# Interface mutations in a minibinder against a Christiangramia DinB family protein

The target is a DinB family protein from Christiangramia.

Target sequence: MSTEEEIENLKFPIGEFEIPEQVSVENIRDYIDEVARLPQALIEEVEHLDQDQLQMVYRPEGWNIRQLVHHIADSHMSAFMRFKWALTEDEPTIKAFNEKGFAELADSKFTPVTLSLGFLKALHAKWIILLENMSTEDFERTFIHPESGFRYSLKQSLANYAWHGKHHLEHIIELKKREGWD

Starting binder sequence: MDLFERLLGLPTAEKVRRIEEVLAGDVSLEELDYLTSEEAKRRVNALFSGTDDGRLIAWAVRLRFKERARRSR

All structures and outcomes described here are computed predictions, and none has been measured.

## Trial 1. N45S

N45S, in binder helix 4, leaves predicted binding essentially unchanged and is not kept. Serine preserves the hydrogen bond to target E16 but gives up asparagine's packing against it, suggesting that this packing adds little.

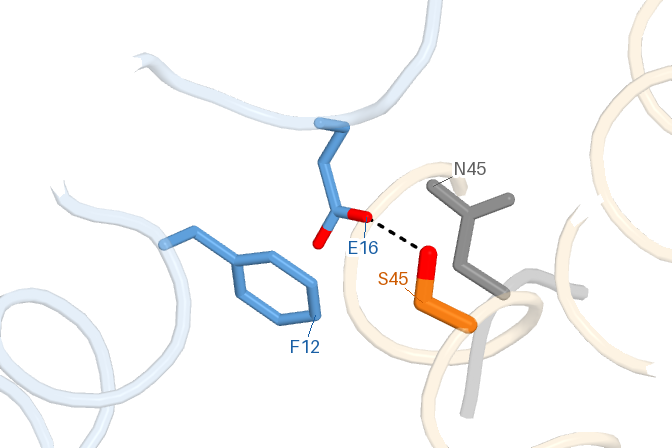
Binder mutation N45S, with the old side chain in gray, the new one in orange, and target F12 and E16 in blue. Here and below, any dashes link polar atoms that lie close in one sampled model; the text follows the consensus of the predictions, so the two can differ.

## Trial 2. D52Y

D52Y, in helix 5, gives neither a predicted gain nor a loss, so the starting design remains the running best. The aspartate hydrogen-bonds to target S75 and H164 and contacts target E99, despite their like charges. Tyrosine instead lies against target A96, F97 and N98, hydrogen-bonding to the last. New packing and relief of repulsion may offset the lost bonds.

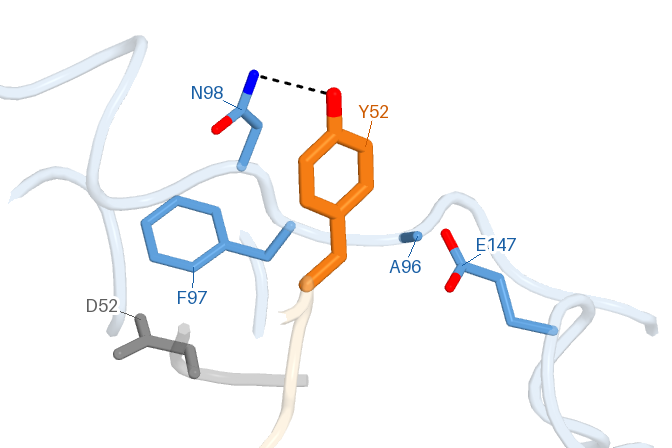
D52Y near target A96, F97, N98 and E147, with the old binder superimposed on the new pose.

## Trial 3. V22A+L56M+L63Q

V22A+L56M+L63Q produces a predicted gain and becomes the running best. In helix 5, binder M56 keeps leucine's contacts with target F17, Y152 and N160 and also reaches Q156. Binder Q63 loses leucine's contact with target E21, while position 22, in helix 2, has no stable contact before or after. Flexible methionine may fit this partly aromatic, partly polar surface better, but its contribution is not isolated.

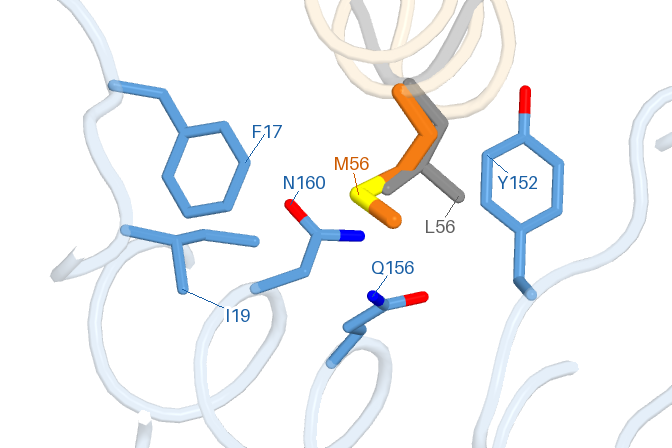
L56M among target F17, I19, Y152, Q156 and N160.

## Trial 4. D53L+R70A

A large predicted loss follows D53L+R70A, and both helix 5 mutations are discarded. Binder D53 forms a salt bridge with target R82 and hydrogen-bonds to target H145 and the F97 backbone. Leucine rests against target R82, F143, H145 and Y161 but cannot supply those polar interactions, and neighboring binder D52 loses its hydrogen bonds to target S75 and E99. Since binder R70 has no persistent contact in the running best, D53L is the likelier cause.

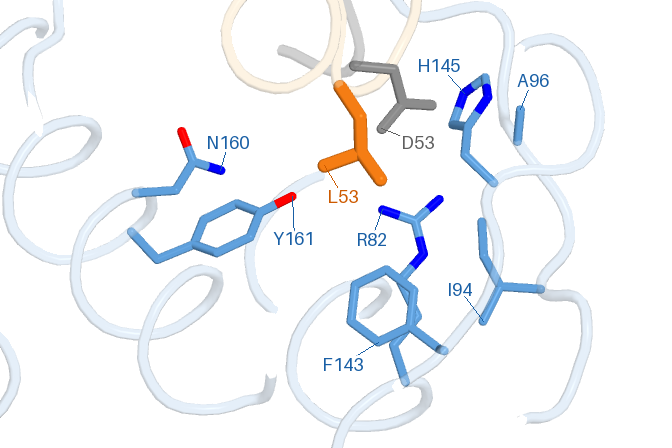
D53L with nearby target residues, including R82, F143, H145 and Y161.

## Trial 5. A13F+M56F+R64E

A13F+M56F+R64E brings a large predicted loss and is dropped. Beforehand, binder A13 in helix 2 grazes target E147, M56 sits among target F17, Y152, Q156 and N160, and binder R64 leans on target F150. The variant cannot be placed reliably, so its contacts are unknown. Crowding by the new rings and the charge reversal are both possible causes.

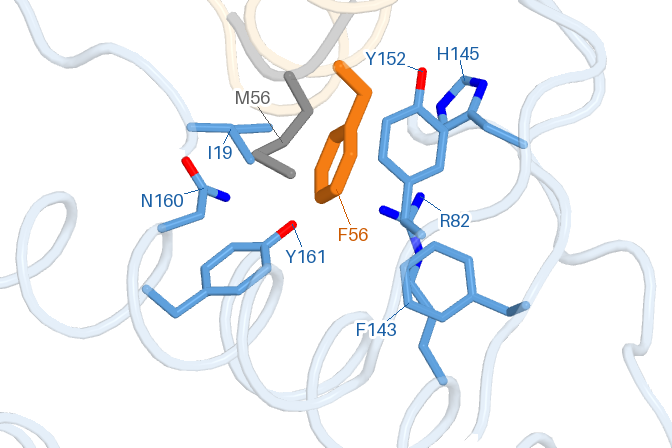
M56F with target residues including I19, Y152, N160 and Y161.

## Trial 6. R64Y

R64Y alone, in helix 5, causes a large predicted loss and is not carried forward. Arginine lies against target F150, whereas tyrosine finds no lasting contact. Losing that packing may matter in this design, although it hardly explains the size of the effect.

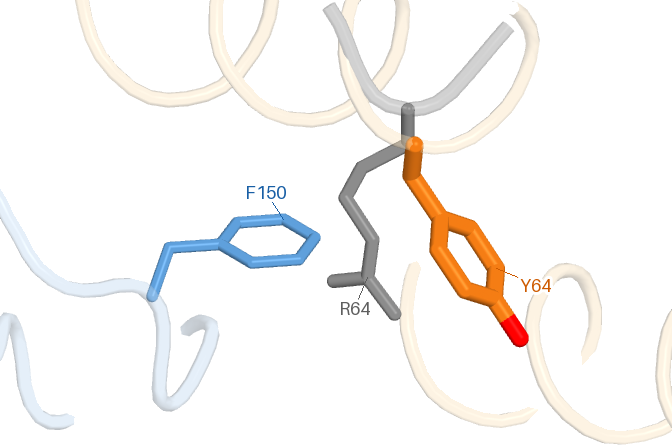
R64Y and target F150.

## Trial 7. N45M+R55E+R62H

With N45M+R55E+R62H, the predicted loss is large, and the running best stands. Binder N45 originally hydrogen-bonds to target E16. In helix 5, R55 contacts target F17, N160 and W163, and binder R62 forms a salt bridge with target E18. No dependable pose emerges for the variant. Removing positive charge near this acidic target loop is plausibly unfavorable, but the mutations' effects cannot be separated.

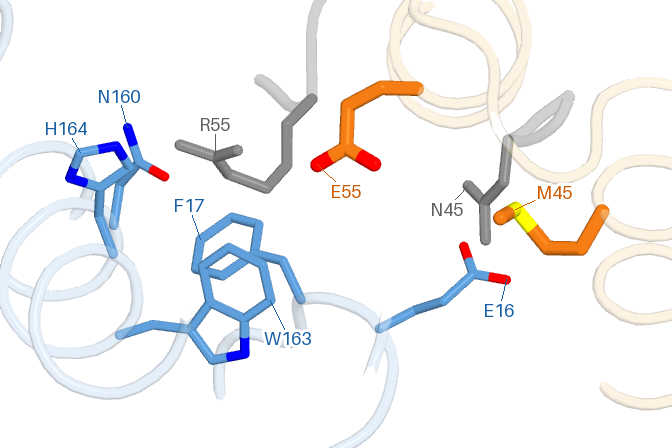
R55E and N45M, superimposed on the earlier design's pose, with target E16, F17, N160, W163 and H164.

## Trial 8. T51S

T51S, in the loop before helix 5, is predicted to be neutral and is not kept. Both side chains touch target E99, so threonine's methyl group appears dispensable. Binder W59 and R62 pick up contacts with target F17 without evident benefit.

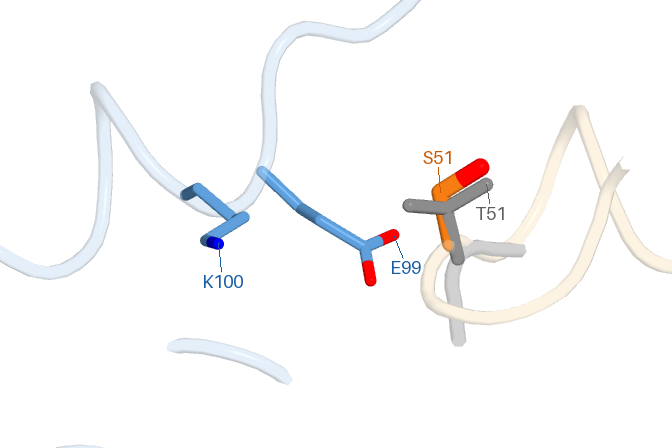
T51S beside target E99 and K100.

## Trial 9. E38P

E38P, in helix 4, yields a predicted gain and joins the running best. Neither residue engages the target consistently, so contacts do not explain the result. Proline may restrict the backbone favorably, or removing a negative charge may suit the acidic target.

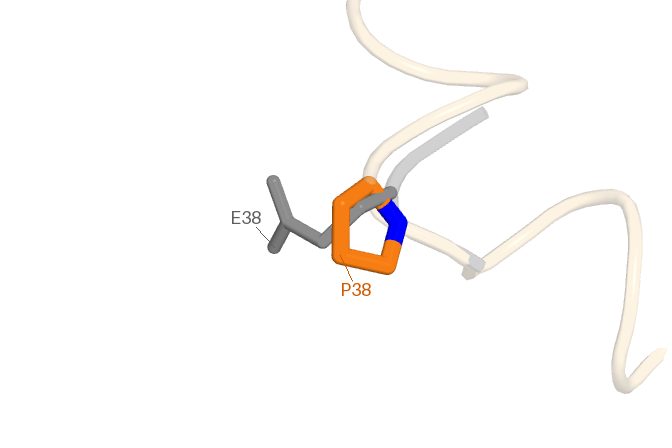
E38P, with no target residue close enough to be drawn.

## Trial 10. G50D+A60K

G50D+A60K gives a predicted gain, and both mutations are carried forward. In the binder loop, G50 only brushes target E99, whereas D50 rests against target F12. In helix 5, K60 retains alanine's packing with target F150 and Y152, and its longer chain adds a hydrogen bond to the target R151 backbone. Binder W59 also gains hydrogen bonds to target E18 and the I19 backbone, while binder R55 loses its bond to target N160. Either mutation, or both, could account for the gain.

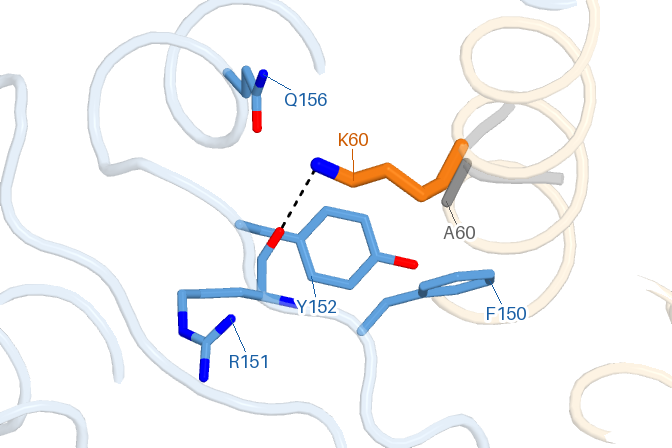
A60K with target F150, R151, Y152 and Q156.

## Trial 11. T51S

Repeated on the new running best, T51S again makes no appreciable predicted difference, and threonine stays. Contact with target E99 persists, consistent with either small hydroxyl side chain serving here.

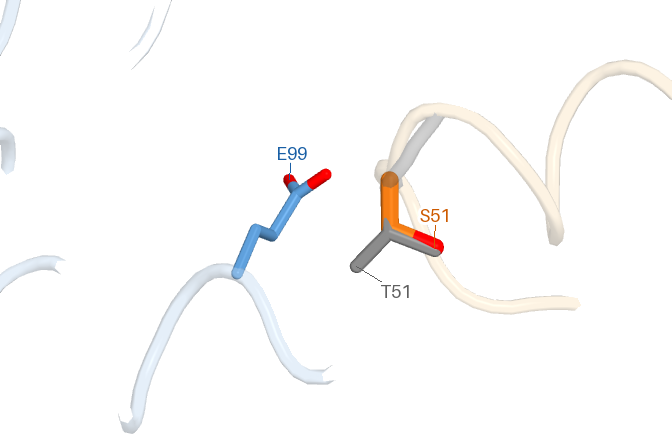
T51S beside target E99.

## Trial 12. K41R+D53E

K41R+D53E results in a predicted loss and is set aside. In helix 4, arginine moves the salt bridge of position 41 from target E18 to E16. Binder E53 keeps all of aspartate's interactions, but nearby D52, R55 and M56 lose packing with target F97, F17 and Q156, respectively. The longer acid may displace helix 5, though the shifted salt bridge could also be responsible.

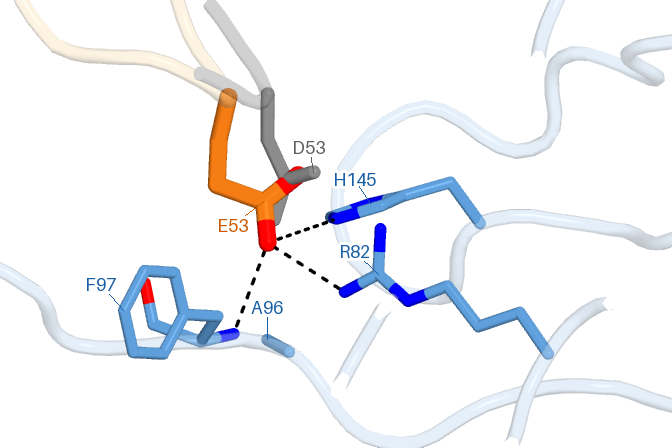
D53E with target R82, A96, F97 and H145.

## Trial 13. I57V

Predicted binding holds level with I57V, in helix 5, which is not adopted. Valine maintains isoleucine's packing with target S148 and F150 and its backbone hydrogen bond to target Y152, so the smaller branched side chain seems sufficient. Elsewhere, binder K66 gains a salt bridge to target E21, and binder W59 loses its hydrogen bond to target E18.

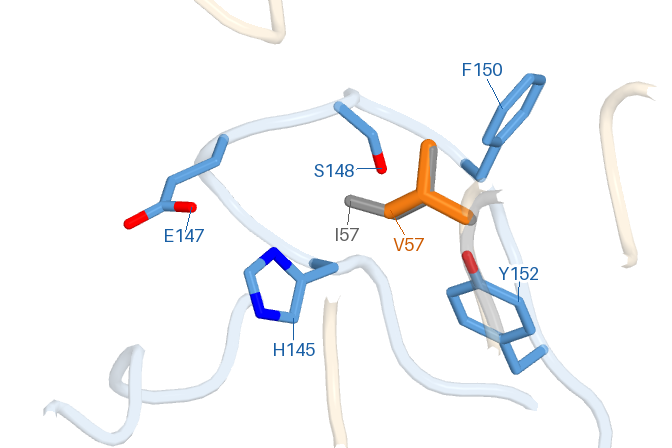
I57V with target H145, E147, S148, F150 and Y152.

## Trial 14. T12V+A40G+R64Y

T12V+A40G+R64Y shows no net predicted change, leaving the running best in place. In helix 2, V12 keeps threonine's contact with target E147 and adds S148, while binder position 40, in helix 4, remains without a stable contact. Binder R64 now only skims target F150, and Y64 packs against that ring. The contrast with trial 6 may reflect the changed background, including binder K60, or compensation by the accompanying mutations.

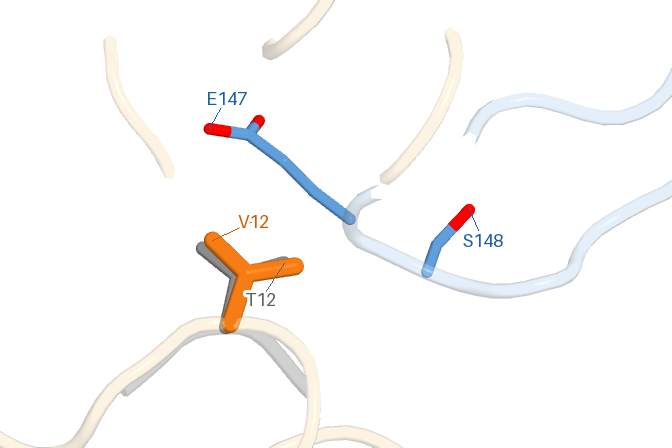
T12V beside target E147 and S148.

## Trial 15. R55W+V61L

R55W+V61L, both in helix 5, leads to a large predicted loss and is rejected. Tryptophan keeps arginine's contacts with target F17 and W163 and adds H164 and H167, while leucine, like valine, meets target F150. However, binder W59 loses its hydrogen bonds to target E18 and I19, and binder D52 loses contact with target F97. Added bulk may unseat the helix, and the lost positive charge may also matter, but neither mutation is tested alone.

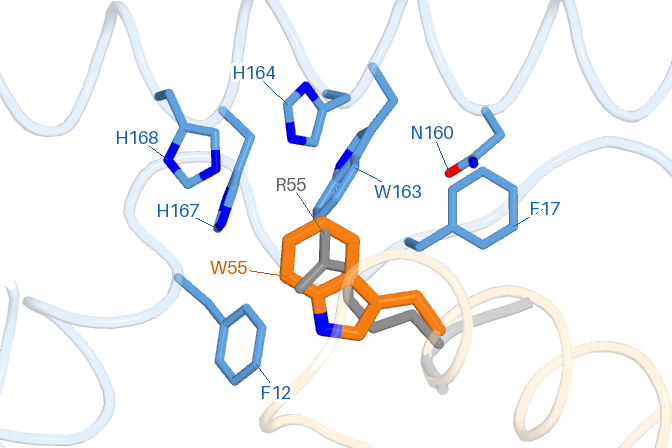
R55W with target residues including F17, W163, H164 and H167.

## Final design and target preferences

The overall best is the trial 10 design, V22A+E38P+G50D+L56M+A60K+L63Q, which has a confidently modelled interface and a large predicted gain over the start.

Final binder sequence: MDLFERLLGLPTAEKVRRIEEALAGDVSLEELDYLTSPEAKRRVNALFSDTDDGRMIAWKVRQRFKERARRSR

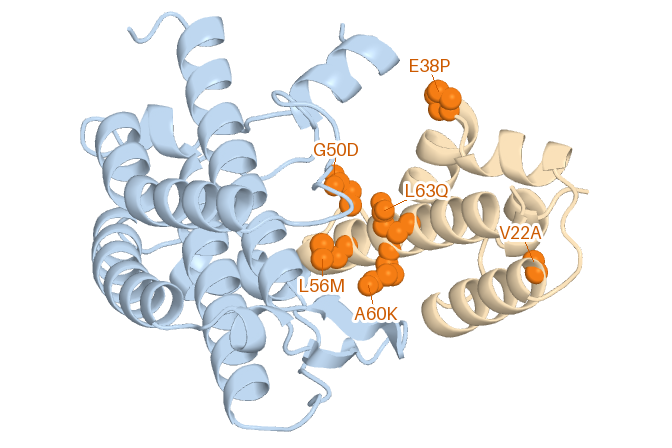
The final complex, with the target in pale blue, the binder in pale orange, and side chains that differ from the start as orange spheres.

The predictions favor an interface carried by binder helix 5. Its first turn is best served by aspartate at 53, facing target R82 and H145. Further along, flexible M56, aromatic W59 and branched I57 and V61 cover target F17, I19, F150 and Y152, supported by binder V16, while binder K60 combines packing with a bond to the target backbone. Binder R55 lies against target F17 and W163, and positive side chains at binder 41 and 62 pair with target E18.

Among the retained binder mutations, only E38P is shown to give a predicted gain alone, and it has no stable target contact. Serine is tolerated at 45 and 51, tyrosine at 52 and valine at 57, whereas tyrosine at 64 depends on context. The predictions disfavor combinations that remove or lengthen the acid at 53, replace the arginines at 55 and 62, or put large rings at 55 or 56, even where the new side chain touches more of the target.